User: What surface does this nanobody cover on the tail terminator from Cohnella?

Target sequence: MTTIFEVREAVIGTIGEAFPGMPILAEEIPQEQARPFFFVKDLPVVHSRIMGRRYVRSHSYEVQYFPSSIEGANQEILDVAERLTELLEQIRLGSGNLRGKGMRFETVEGVLRFMVTTDIHVFKTKEPVPLMGSASFKERVE

Starting nanobody: QVQLVESGGGLVQAGGSLRLSCAASGSTLSDYNVGWYRQAPGKQRELVAAITRKGSTNYADSVKGRFTLSRDNAKNTVYLQMNSLKPEDTAVYYCNVWYGTSYWGQGTQVTVSS

A model of the two together, with the target as the first chain:
């Protein structure tokens, strides 16, 4: 079962692959952090029951981007926002991908705040269901 | 608390080589992404080279083919091998690590004479 930590690491990793050498922080920002950098903030995880034993666990993130310049960074911010929009449609997790959705952004005090959500589909059974049968049935929990 | 100590800086003639070291204490360095930055007088601090936790490297265009990052996990140390040095490489070089948060070393001076 995919953990909350694994989903967060997948989001951070996906951004890191597209922005090589760019610091991506997730716990705290030191006072002398050199720009540019990302800060990834965890938003509340939402558990929703769809039907019967089918559940969705929604993971949401605020991806903050601190641009190279404190002033006049509008084009830089829009370029990053557009790249994140395309990039986060597919969030690499192991051999598969999660889909990013619900994307929106705003700029607050010269910092990009980019929102993304990805859902984990979970089917709960009375007994563990093997990822079995033909090759088409062994891939993942949804 | 991660503490970083840079070493290996100094004076070298153009075309020469230096190897910078970043030794970490208080944490396992292989759990972090590591970057080398440099700052010349009157200029902004710039990223020179980075190595991810997974071992992927990235270099600034100005140093590609001349600088090489590597890790030595047994010594909890990252190295920057700098070959074919130019006067333009003169700067204070800083080690930076990040995963969750970020830590910086105090810097080591590199001076390349023509």
């Amino acid at each position: 079962m995919t953990t909350i930590f694994e989903v967060r690491e997948a989001v951070i990793g996906t951004i890191g692959e597209a922005f090589p050498g760019m610091p991506i922080l997730a716990e705290e920002i030191p006072q002398e952090q050199a720009r540019p950098f990302f800060f990834v903030k965890d938003l509340p995880v939402v558990h929703s029951r769809i039907m019967g034993r089918r559940y969705v666990r929604s993971h949401s993130y605020e991806v903050q981007y601190f641009p190279s310049s404190i002033e006049g960074a509008n084009q830089e911010i829009l370029d990053v926002a557009e790249r994140l929009t395309e990039l986060l449609e597919q969030i690499r997790l192991g051999s598969g991908n999660l889909r990013g959705k619900g994307m929106r952004f705003e700029t607050v005090e010269g910092v990009l705040r980019f929102m993304v959500t990805t859902d984990i589909h979970v089917f709960k059974t009375k007994e563990p269901v093997p990822l079995m049968g033909s090759a088409s049935f062994k891939e993942r929990v949804e | 608390q991660v503490q970083l100590v840079e070493s290996g800086g100094g004076l070298v003639q153009a075309g020469g080589s230096l190897r910078l070291s970043c030794a970490a204490s208080g944490s396992t360095l292989s759990d972090y992404n590591v970057g080398w930055y440099r700052q010349a007088p009157g200029k902004q601090r710039e990223l020179v080279a980075a190595i991810t936790r997974k071992g992927s490297t990235n270099y600034a265009d100005s140093v590609k083919g001349r600088f090489t990052l590597s890790r030595d996990n047994a010594k909890n140390t990252v190295y920057l091998q700098m070959n074919s040095l130019k006067p333009e490489d003169t700067a204070v070089y800083y080690c930076n690590v990040w995963y969750g948060t970020s830590y910086w070393g105090q810097g080591t001076q590199v001076t390349v004479s023509s």

Advisor: It covers a long loop region of the target, from P20 to A34, and the helix face carrying E9. The binder's CDR3 lies along the loop, CDR2 reaches the target's P20 and E9, and framework residues rest against its G21 and A34. Numbering is sequential along each chain and follows no antibody scheme. None of these binders has been made or assayed, so all structures and binding effects are predictions.

User: What does T101→R in CDR3 do?

Advisor: Predicted affinity rises. The binder's T101 touches the target's E28 and hydrogen bonds to its backbone. Arginine gives up that bond but lies against both E27 and E28, forming salt bridges with them. A long, positive side chain seems well suited to this acidic stretch. The mutant becomes the baseline, the design on which further swaps are made.

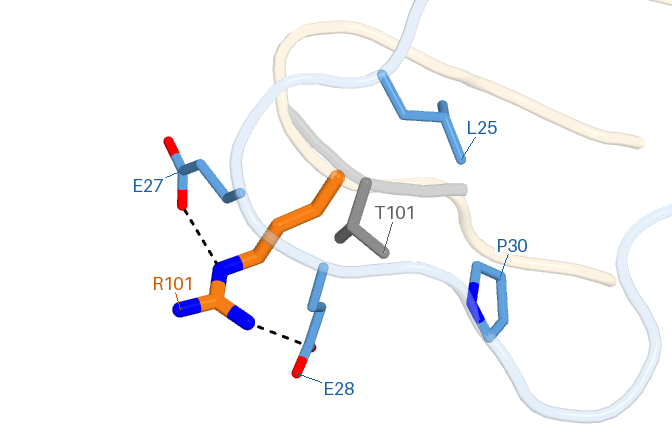
T101→R near the target's L25, E27, E28 and P30, with the old side chain gray, the new one orange and target residues blue. Throughout, dashed lines are the polar contacts of just the one model drawn; only those that persist from model to model count as bonds in the text.

User: And A50→D in CDR2?

Advisor: The modelled interface deteriorates sharply. The binder's A50 only grazes the target's G21, and with aspartate there the complex can no longer be placed reliably. A plausible cause is the cost of shielding a charge from water with no partner to compensate. A50 stays.

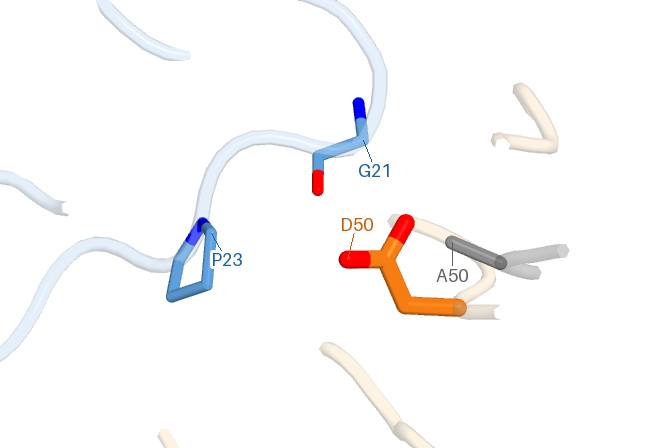
A50→D beside the target's G21 and P23.

User: What about Y99→F in CDR3?

Advisor: That is computed to be strongly unfavorable. The binder's Y99 rests against the target's E9 and hydrogen bonds to it, whereas the mutant has no dependable binding mode. Phenylalanine keeps the ring and lacks only the hydroxyl, which suggests that the bond to E9 helps anchor the binder. Tyrosine is kept.

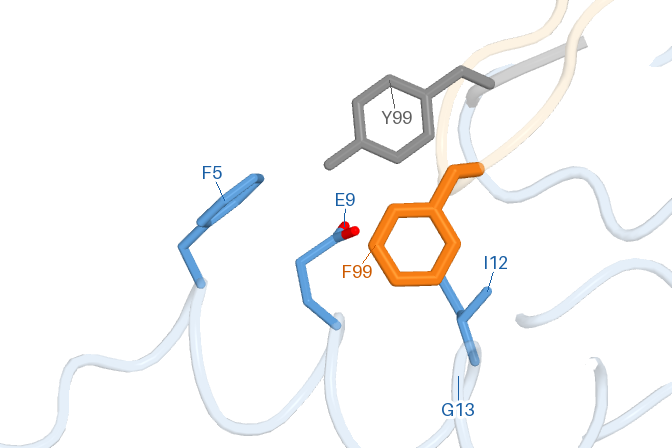
Y99→F with the target's F5, E9, I12 and G13.

User: How does S102→G fare, also in CDR3?

Advisor: The predicted effect is strongly negative. The binder's S102 nestles against the target's L25 and P30 and hydrogen bonds to Q33. Glycine has no side chain to do either and may loosen the loop as well. The docking becomes uncertain, and the baseline stands.

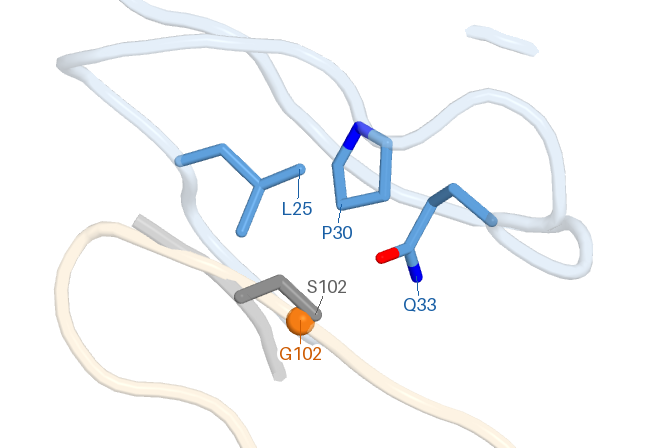
S102→G near the target's L25, P30 and Q33.

User: What happens with G100→R, in the same loop?

Advisor: Predicted affinity is essentially unchanged. The binder's G100 pairs its backbone with that of the target's A26 and E27. Arginine preserves the pairing, leans on both residues and forms a salt bridge with E27, while the binder's K54 gains one with the target's E17. However, the arginine also sits close to the target's positive R8, and repulsion may cancel those gains. The swap is not carried forward.

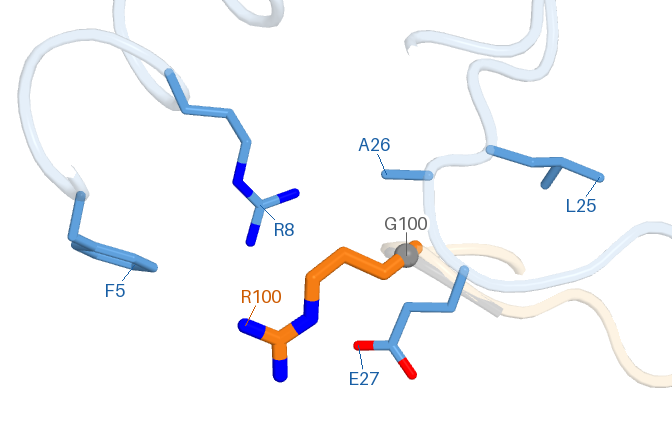
G100→R among the target's F5, R8, L25, A26 and E27.

User: And S102→L?

Advisor: This mutant is predicted to bind much more weakly, with no trustworthy placement on the target. Leucine might seem a match for the target's nonpolar L25 and P30, but it cannot replace serine's hydrogen bond to Q33 and may be too bulky. Serine remains.

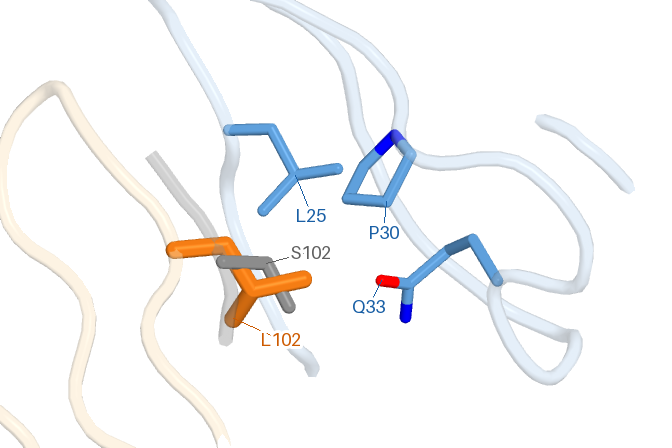
S102→L alongside the target's L25, P30 and Q33.

User: What does W98→F do in CDR3?

Advisor: Predicted affinity falls steeply. In the baseline, the binder's W98 spreads across the target's M22, P23, I24 and L25. Phenylalanine is aromatic too, but its smaller ring probably covers too little of this nonpolar stretch. No reliable complex emerges, and the swap is dropped.

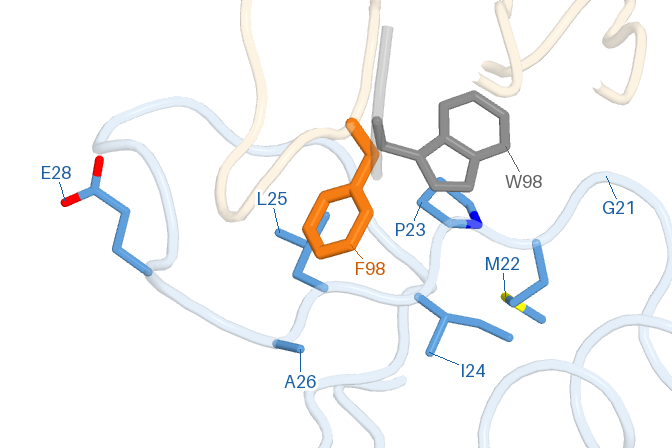
W98→F, overlaid on the earlier design's pose, with the target's G21 through A26 and E28.

User: How about W98→T?

Advisor: The swap is computed to be highly unfavorable, and the binder's position is left in doubt. Threonine is short and partly polar, so it would likely leave a gap where tryptophan meets the target's M22 through L25. The baseline is unchanged.

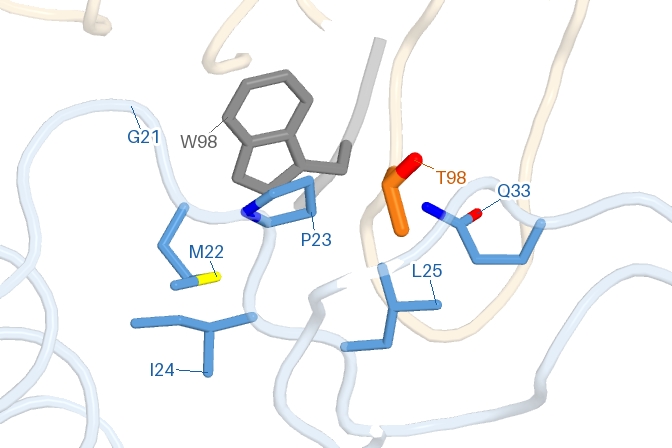
W98→T, overlaid on the earlier design's pose, with the target's G21 through L25 and Q33.

User: And W98→Y?

Advisor: The modelled interface deteriorates severely, again without a credible docking. Tyrosine offers a ring and a hydrogen bond donor, but not tryptophan's broad fused rings. Together, these swaps suggest that the target's nonpolar stretch needs that particular size and shape. W98 is retained.

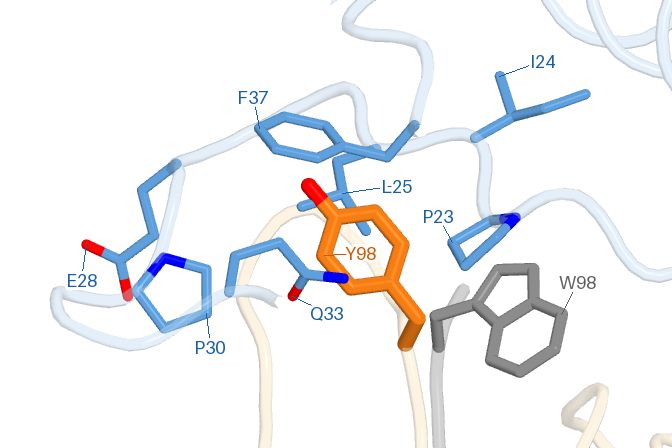
W98→Y, overlaid on the earlier design's pose, with the target's P23, I24, L25, E28, P30, Q33 and F37.

User: What comes of G100→D?

Advisor: Predicted affinity drops a long way. Glycine's backbone pairing with the target's A26 and E27 gives way to an unresolved binding mode. Since arginine is tolerated here, simply having a side chain is unlikely to be the problem. More likely, the negative charge is repelled by the target's E27, despite R8 nearby. The swap is discarded.

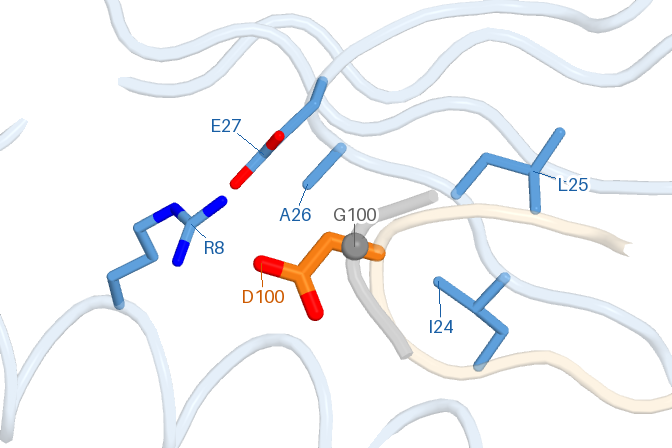
G100→D near the target's R8, I24, L25, A26 and E27.

User: What about K54→L in CDR2?

Advisor: The predicted effect is negative. Neither the baseline's lysine nor the leucine holds a lasting contact with the target, so the contacts don't explain it. Losing a positive charge near an acidic surface might contribute, but that is conjecture. K54 stays.

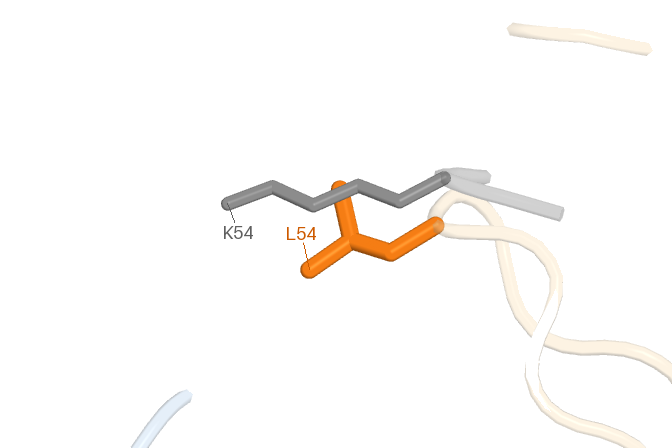
K54→L, with no target residue close enough to be drawn.

User: How does S102→A turn out?

Advisor: It is predicted to bind far more weakly, and its placement is unreliable. Alanine is nearly serine's size, so crowding against the target's L25 and P30 is an unlikely cause. Glycine, leucine and alanine all lack the hydroxyl, which points to the hydrogen bond with the target's Q33 as the shared loss. Serine is kept.

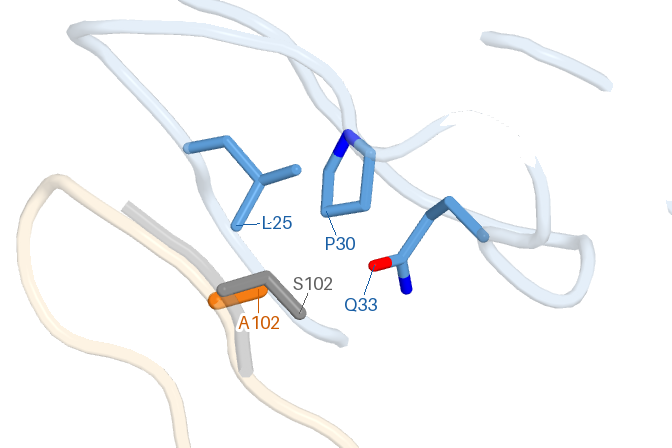
S102→A next to the target's L25, P30 and Q33.

User: And G100→Y?

Advisor: The modelled interface improves. Tyrosine keeps glycine's backbone bonds to the target's A26 and E27, and now packs against those residues and against F5, R8 and I12 on the helix. It also hydrogen bonds to the target's E9, while the binder's W104 gains a hydrogen bond to Q33. A neutral ring appears to fill the space between helix and loop without the charge conflicts of arginine or aspartate. This mutant, which still carries R101, is the new baseline.

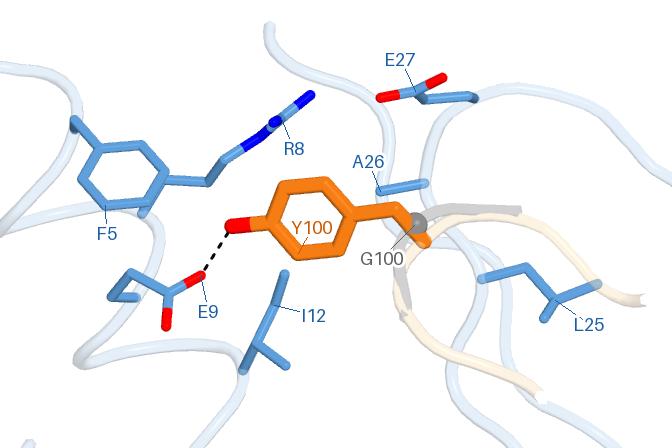
G100→Y among the target's F5, R8, E9, I12, L25, A26 and E27.

User: What does T52→S do in CDR2?

Advisor: It is computed to be favorable. The swap removes a methyl group, but neither residue touches the target consistently, so the contacts offer no explanation. S52 joins the baseline.

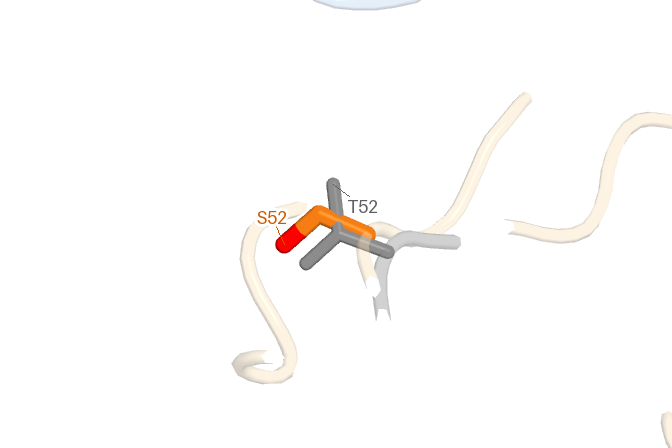
T52→S, with no target residue near enough to be shown.

User: And S56→Q, in the same loop?

Advisor: The predicted effect is about neutral. The binder's S56 has no persistent contact, and the longer glutamine only brushes the target's P20, probably too lightly to matter. The baseline keeps serine.

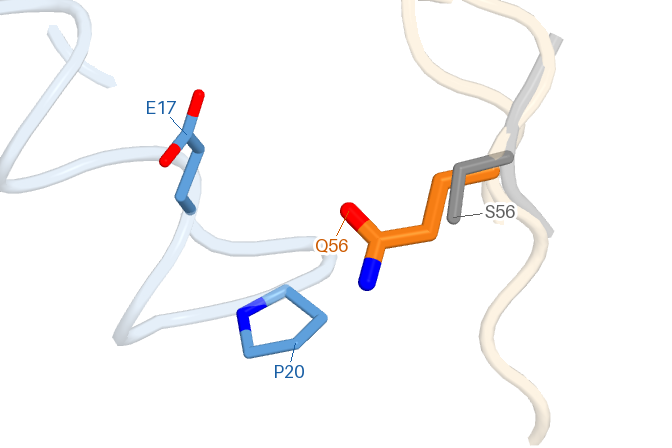
S56→Q with the target's E17 and P20.

User: Which design comes out best overall?

Advisor: The one combining T101→R, G100→Y and T52→S. It is predicted to bind much more tightly than the starting nanobody, and its interface is modelled with confidence.

Final nanobody: QVQLVESGGGLVQAGGSLRLSCAASGSTLSDYNVGWYRQAPGKQRELVAAISRKGSTNYADSVKGRFTLSRDNAKNTVYLQMNSLKPEDTAVYYCNVWYYRSYWGQGTQVTVSS

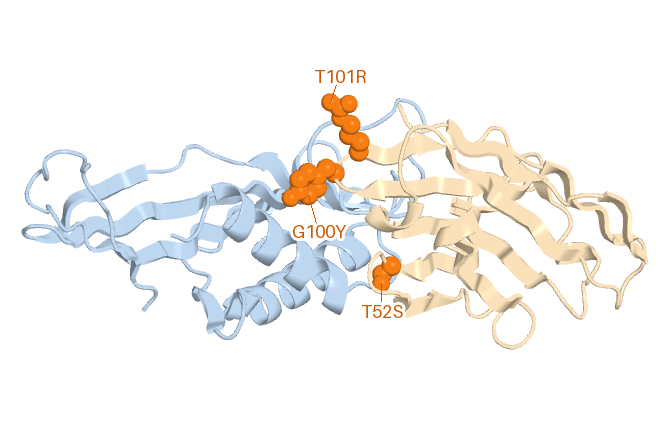
The whole final complex, with the target pale blue, the binder pale orange and side chains that differ from the start as orange spheres.

User: So what does this target want from a binder?

Advisor: The predictions favor an interface carried by CDR3. On the binder, that means tryptophan at 98 over the target's nonpolar stretch around P23 and L25, and tyrosine at 99 bonding to E9. At 100 they favor another tyrosine, packed against the target's helix with its backbone paired to A26 and E27. Position 101 suits a long, positive side chain facing E27 and E28, and 102 a small one with a hydroxyl for Q33.

Around this core, the final model pairs the binder's R53 and R45 with the target's E9 and E32, and its N58 with the backbone of P20, though no swap probes these contacts. The predictions also prefer serine at 52 and lysine at 54, for unclear reasons. They argue against aspartate at 50 or 100, smaller side chains at 98, and losing the hydroxyl at 99 or 102.